Scientist: This site on a DUF2946 family protein from Oxalobacteraceae mixes greasy side chains with polar groups. How does a binder cover the first while satisfying the second?

The target is: MDQIVLQAMQKWPNVPHCHGWLGLDARGAWRMRDETAQRQNLPGDKIMHIALVGFINRNYKADEQGCWYFQNGPQRVYVDLALTPYIAHTDPLQGYVLQTGEAMGAIEAVMLTEEGRLLLIAA

The starting minibinder is: MANDIIDWDDDPAGGRHFYESRVPAYPGKALFTLARSPELARRFALAVFGVPEDAEVEIRRLRADDTQ

Folding the sequences together gives this model.
Amino acid sequence: MDQIVLQAMQKWPNVPHCHGWLGLDARGAWRMRDETAQRQNLPGDKIMHIALVGFINRNYKADEQGCWYFQNGPQRVYVDLALTPYIAHTDPLQGYVLQTGEAMGAIEAVMLTEEGRLLLIAA
Amino acid sequence: MANDIIDWDDDPAGGRHFYESRVPAYPGKALFTLARSPELARRFALAVFGVPEDAEVEIRRLRADDTQ
Repeated sequence: MDQIVLQAMQKWPNVPHCHGWLGLDARGAWRMRDETAQRQNLPGDKIMHIALVGFINRNYKADEQGCWYFQNGPQRVYVDLALTPYIAHTDPLQGYVLQTGEAMGAIEAVMLTEEGRLLLIAA
Repeated sequence: MANDIIDWDDDPAGGRHFYESRVPAYPGKALFTLARSPELARRFALAVFGVPEDAEVEIRRLRADDTQ
């Protein structure tokens, strides 16, 4: 988590959380869900800004209940997950890379969803 | 400096946008925040970077299709 974000959390420890505005789709793209998308329960627009995507990925965590959020300074912005909190892609040089840009750990299990998607459990 | 509480209240689903903030004192650092207004994003940047209230802050509202 970025140092400037940690500083913001210390200054404002009691900020109400935000829901509905940010999504992570099944292909690993971050999505901005404006008022219209939230009202219509649509995925939202893909965030194309590389530096913003990097900032979100560095400040992305789970709470104690297993819900995932982007730490928006002092405010948690909870993420609407289409599938899993991490989405792996194949990479010809590194094997599997997460949407965060991090390399995936060793695969420990493979499972199939009811829809026939592969779920990987890694270290 | 009377902003121990920036107005982070989460009243209704009106107008949130991502903002990119930069200050001259930290030319290599960008701050991104989801905020209801550029004024809130500016106050957040001033407080977090620890610069005076009259310091210049470069604020950009980001659109979904913005690749910059």

Colleague: Structures and outcomes here are predicted by evaluating modelled interfaces, not measured. Each variant mutates the binder that is the running best.

Scientist: Binder R16 rests against target W21. Should I worry that R16F might wreck binding?

Colleague: Binding is predicted to worsen, with no reliable pose. A rigid ring may substitute poorly for arginine's long, flexible, charged side chain.

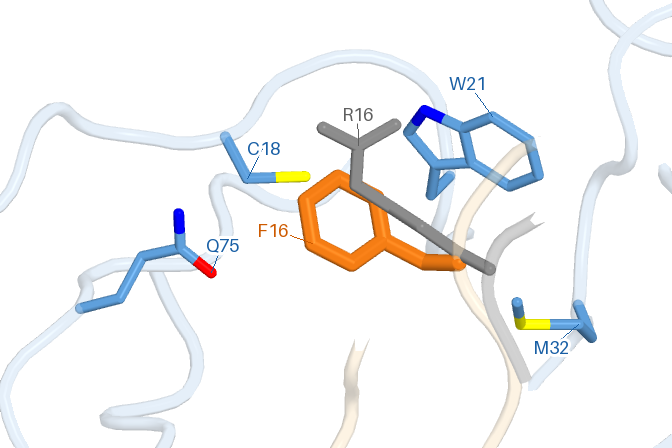
R16F near target C18, W21, M32 and Q75, with the old side chain gray, the new orange and target residues blue. Each close-up shows one of several predicted models, with close polar atoms joined by dashes; some don't hold up in repeat predictions, and the text doesn't count them.

Scientist: Binder E20 grazes target H49, and T33 hydrogen-bonds to target N72. Does E20L with T33E favor binding or disfavor it?

Colleague: Strongly disfavors it, in prediction, and no convincing complex emerges. Burying a carboxylate near target N72 could be costly, but either mutation may be responsible.

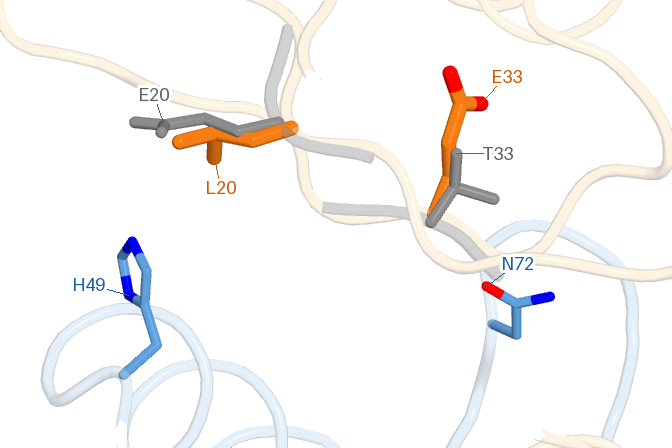
T33E and E20L overlaid on the earlier pose, with target H49 and N72.

Scientist: Binder D10 brushes target P16, while R16 meets target W21. Would D10N with R16E bind any differently from the running best?

Colleague: Yes, more weakly, by prediction. Its placement is uncertain, though reversing the charge near target E35 might cause repulsion.

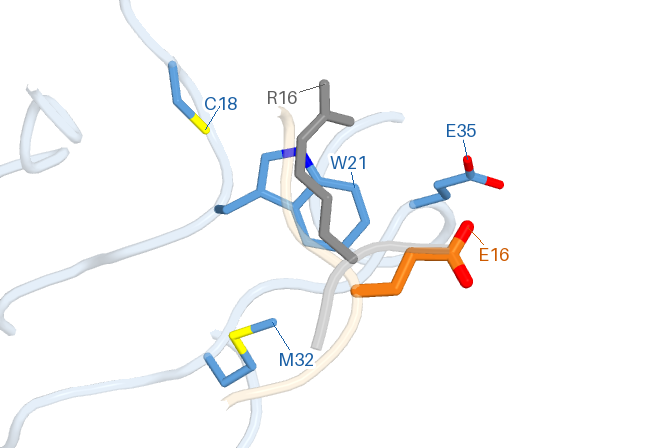
R16E with target C18, W21, M32 and E35.

Scientist: Binder F32 nestles among target H49, A51, L52 and F55, and L62 shares target H49 and L52. Is F32N with L62I bad news?

Colleague: Yes, predicted binding suffers badly, with no dependable pose. Losing the ring that covers this patch is the likelier cause, though it isn't isolated.

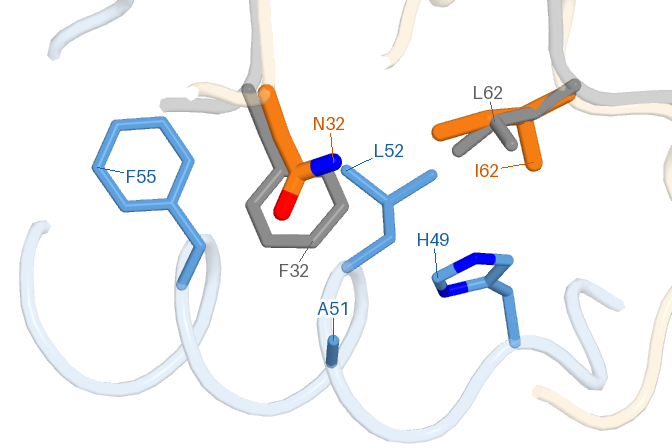
F32N and L62I with target H49, A51, L52 and F55.

Scientist: Binder L34 contacts target W21, M32 and V77, its backbone bonding to target N72, while T67 skims target M48 and H49. Should we expect improvement from L34Y with T67Y?

Colleague: No, expect a steep decline. The binding mode is unresolved, but tyrosine may be too large for leucine's pocket.

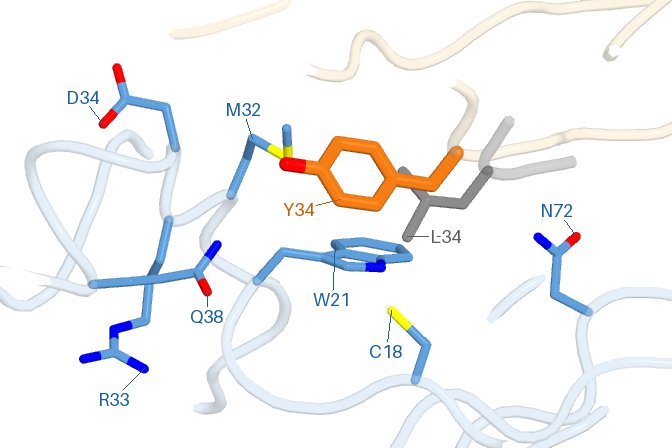
L34Y with target C18, W21, M32, R33, D34, Q38 and N72.

Scientist: Binder G15's backbone hydrogen-bonds to target E35, and E20 grazes target H49. Would G15A with E20V be a step backward?

Colleague: Yes, modelled binding worsens. Binder A15 loses that bond and only brushes target W21, while V20 has no lasting contact. The loop may need glycine's backbone freedom.

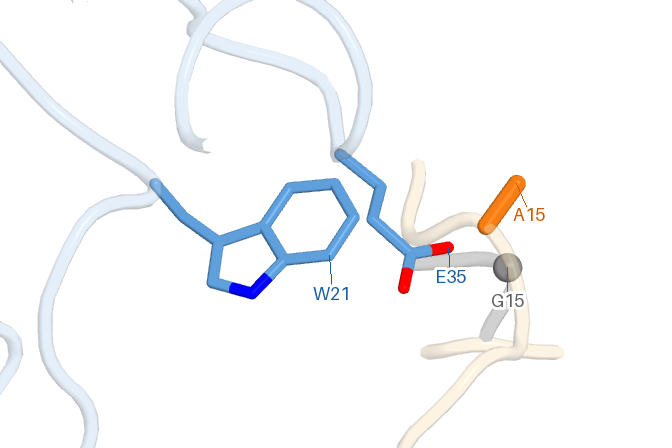
G15A with target W21 and E35.

Scientist: Binder L34 sits against target W21, M32 and V77, and L62 against target H49 and L52. Should L34Q with L62V worry me?

Colleague: Yes, binding is predicted to worsen greatly, without a credible pose. A polar amide probably suits that greasy pocket poorly, and valine's shorter reach may contribute.

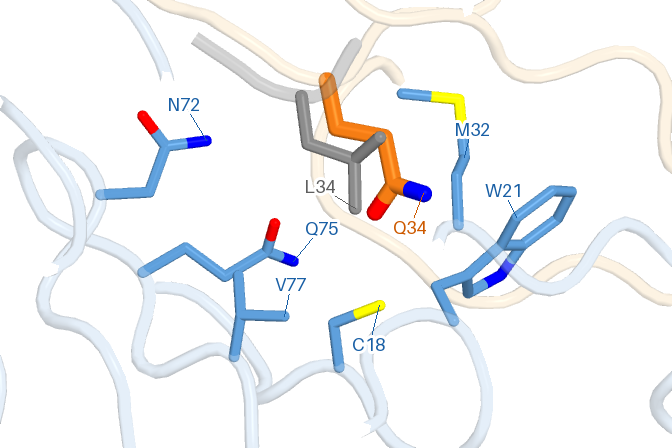
L34Q with target C18, W21, M32, N72, Q75 and V77.

Scientist: F18, on the binder's first strand, presses on target M32 and L52. Does F18L favor binding or disfavor it?

Colleague: Heavily disfavors it, in prediction, leaving the docking uncertain. Leucine is still hydrophobic, so the ring's size and shape seem to matter.

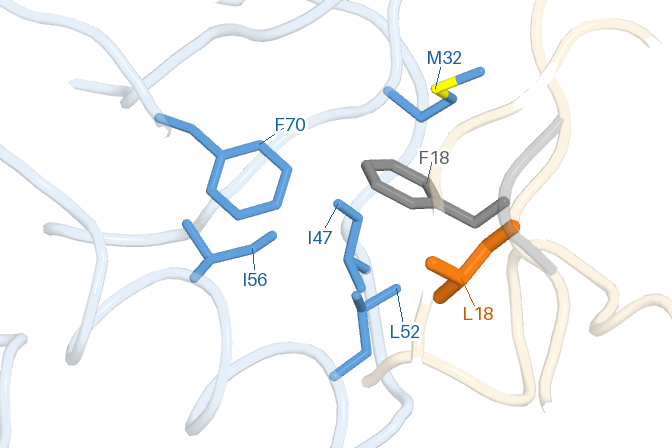
F18L overlaid on the earlier pose, with target M32, I47, L52, I56 and F70.

Scientist: Binder L34 occupies the pocket by target W21, and F44, on the binder's helix, meets target A8, W12, G73 and P74. Would L34I with F44Y bind any differently?

Colleague: Yes, far more weakly, by prediction, with no trustworthy pose. Both mutations look conservative, but a shifted branch or an added hydroxyl could upset a snug fit.

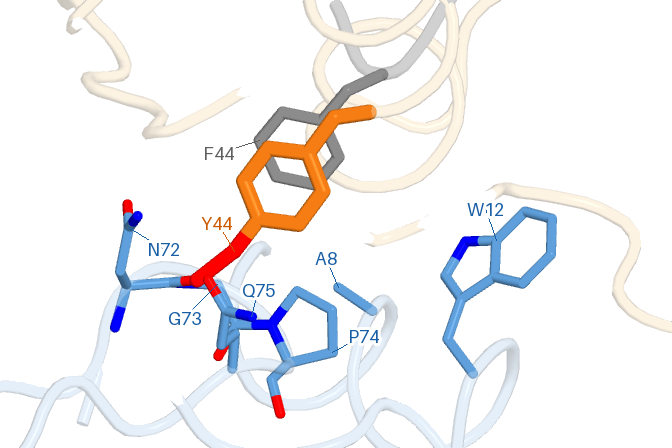
F44Y with target A8, W12, N72, G73, P74 and Q75.

Scientist: Binder I6 leans on target W12, and R16 on target W21. Frankly, is I6V with R16P bad news?

Colleague: Yes, computed binding suffers, and the arrangement is unclear. Both mutations shorten side chains that cover tryptophans, and proline may also distort the loop.

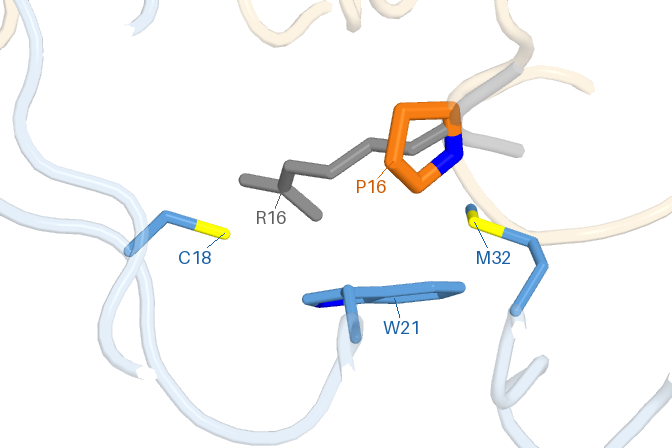
R16P with target C18, W21 and M32.

Scientist: Binder G15 bonds to target E35, and L62 touches target H49 and L52. If we introduce G15D with L62F, should the binder improve?

Colleague: No, expect a decline. No clear pose emerges; lost loop flexibility or phenylalanine's bulk could explain it. The starting design remains the running best.

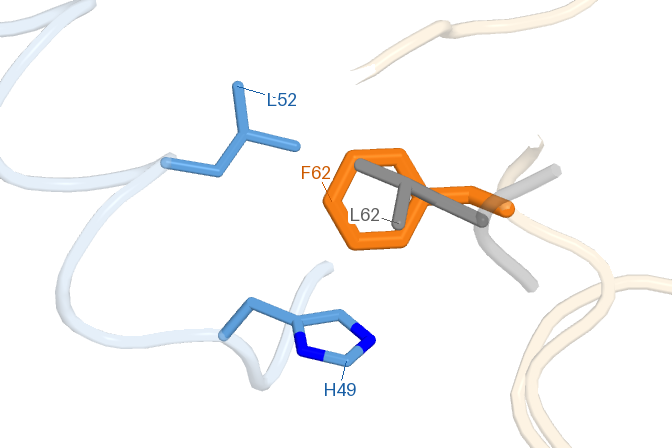
L62F with target H49 and L52.

Scientist: The binder's last residue, Q68, hardly reaches target H49. Would Q68D be a step backward?

Colleague: No, a predicted step forward, and the new running best. Binder D68 lies against target H49 and I50 and hydrogen-bonds to the backbone of target I50 and A51. Binder A64 gains a backbone bond with target M48, though L62 loses target L52. The carboxylate plausibly caps the start of a target helix, where backbone amides lack partners.

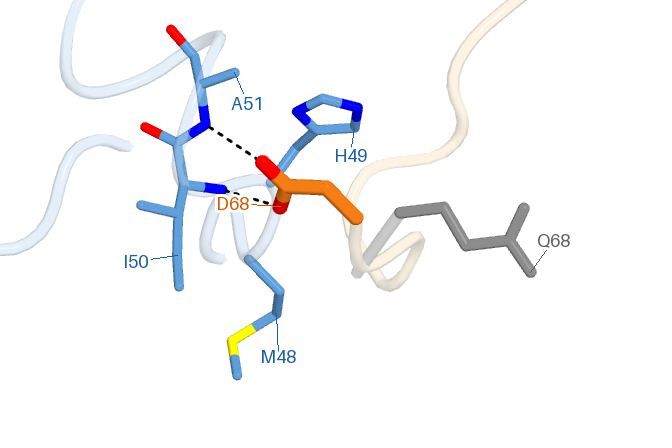
Q68D with target M48, H49, I50 and A51.

Scientist: Binder R60 skims target H49, which is now L62's only packing partner. Would R60V with L62I bind any differently?

Colleague: Yes, more strongly, by prediction, so both are carried forward. Binder V60 makes no steady contact, while I62 reaches target H49 and L52. Hydrogen bonds appear from binder D68 to target H49 and from binder D9's backbone to target Q75. Isoleucine may seat the tail better, or valine may steady its strand.

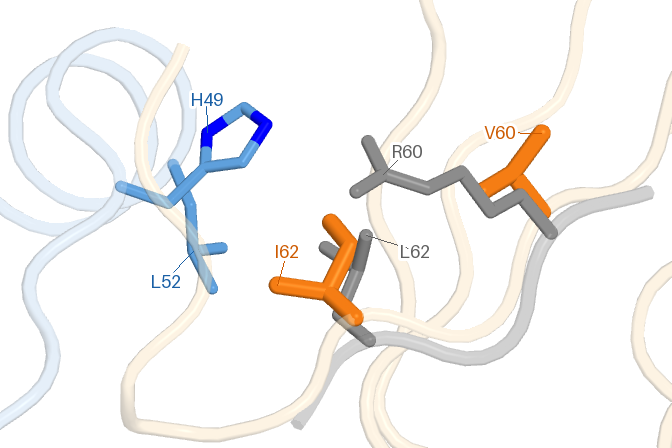
L62I and R60V with target H49 and L52.

Scientist: With binder I62 against target H49 and L52, is I62F bad news?

Colleague: Yes, predicted binding suffers severely, and no reliable complex forms. The ring is probably too bulky, consistent with the earlier variant containing L62F.

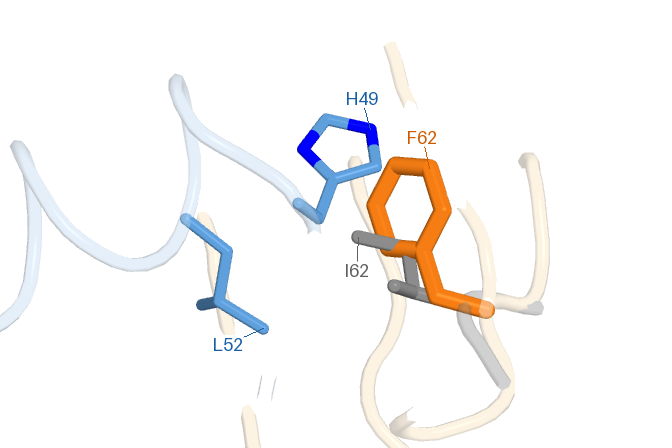
I62F with target H49 and L52.

Scientist: Binder L31 rests on target I4. Should we expect improvement from L31A?

Colleague: No, expect no meaningful change, so L31 stays. Alanine only grazes target I4. Binder D4 replaces I6 against target W12, binder A47 trades its hydrogen bond to target K11 for packing, and binder F44 loses target P74. Binder V48 and F49 also cover target I4, perhaps making leucine dispensable.

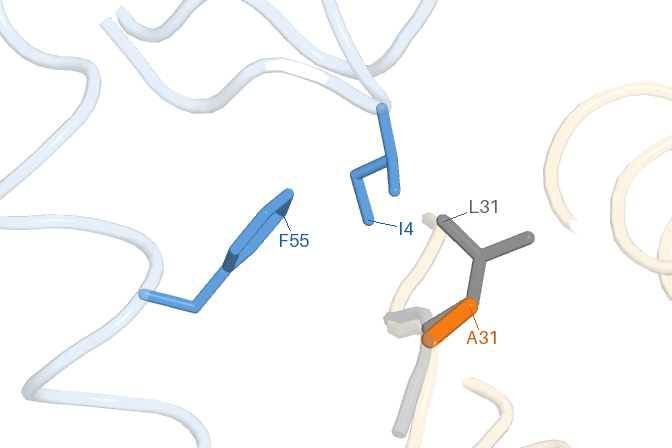
L31A with target I4 and F55.

Scientist: Binder G15 now only brushes target W21 and E35. Would G15W be a step backward?

Colleague: Yes, modelled binding worsens. Tryptophan scarcely meets target W21, and binder D9, D10 and L34 lose their contacts with target Q75, P16 and M32, respectively. Its bulk may displace the loop.

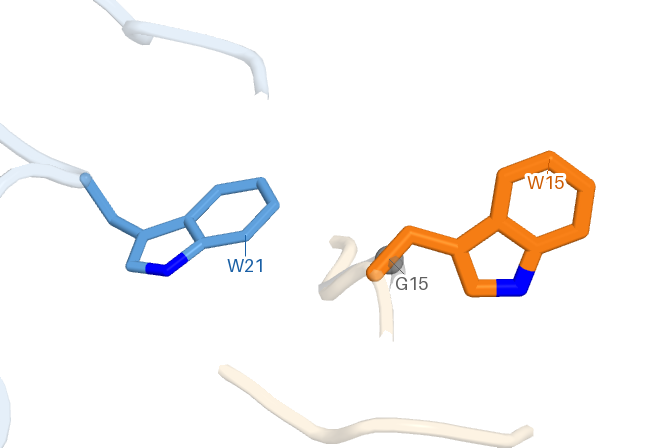
G15W with target W21.

Scientist: Binder T33 hydrogen-bonds to target N72, and F49 contacts target I4. Should I worry about T33V with F49Y?

Colleague: No, the pair is predicted to enhance binding, and both are kept. Binder V33 only brushes target N72, while Y49 stays on target I4. Binder F44 loses target P74, and binder A47 its bond to target K11. These contacts don't explain the gain, and neither mutation can take sole credit.

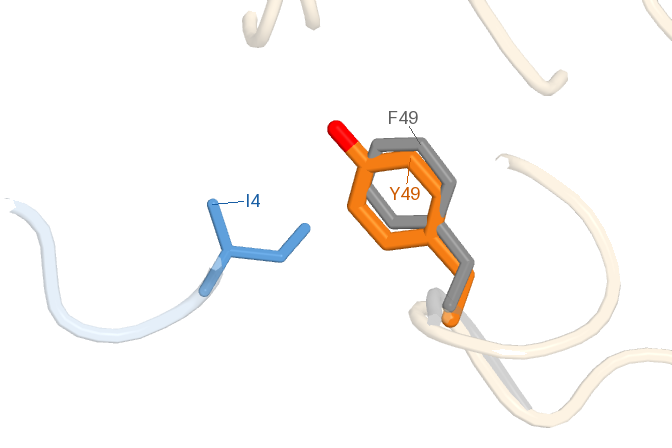
F49Y with target I4.

Scientist: Which design is best overall?

Colleague: The one carrying T33V, F49Y, R60V, L62I and Q68D. It is predicted to bind far better than the start, with a confidently modelled interface.

Its sequence is: MANDIIDWDDDPAGGRHFYESRVPAYPGKALFVLARSPELARRFALAVYGVPEDAEVEIVRIRADDTD

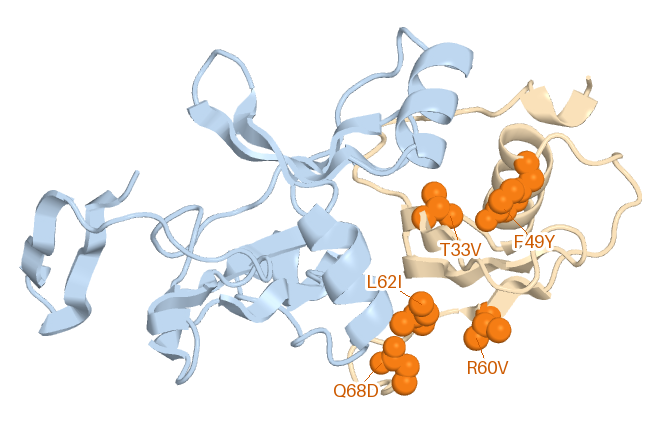
The final complex, with the target pale blue, the binder pale orange and side chains that differ from the start as orange spheres.

Scientist: So what does this target want from a binder?

Colleague: The predictions favor closely fitted hydrophobic side chains: binder F18 against target M32, L52 and F70, binder F32 against target L52 and F55, binder L34 among target W21, M32 and V77, and binder F44 against target A8 and W12. Of these, only F18 is mutated alone, so the others are less certain.

In the binder's tail, they favor a medium aliphatic residue at 62, backbone pairing with target M48 and H49, and aspartate at 68 for the backbone of target I50 and A51. Near target W21, they favor keeping binder G15 and R16. The binder's L31 side chain and T33 hydrogen bond appear dispensable.

They argue against shrinking binder F18 or putting rings at 15, 16 or 62, and, more tentatively, against polar replacements at 32 and 34 or a negative charge at 33.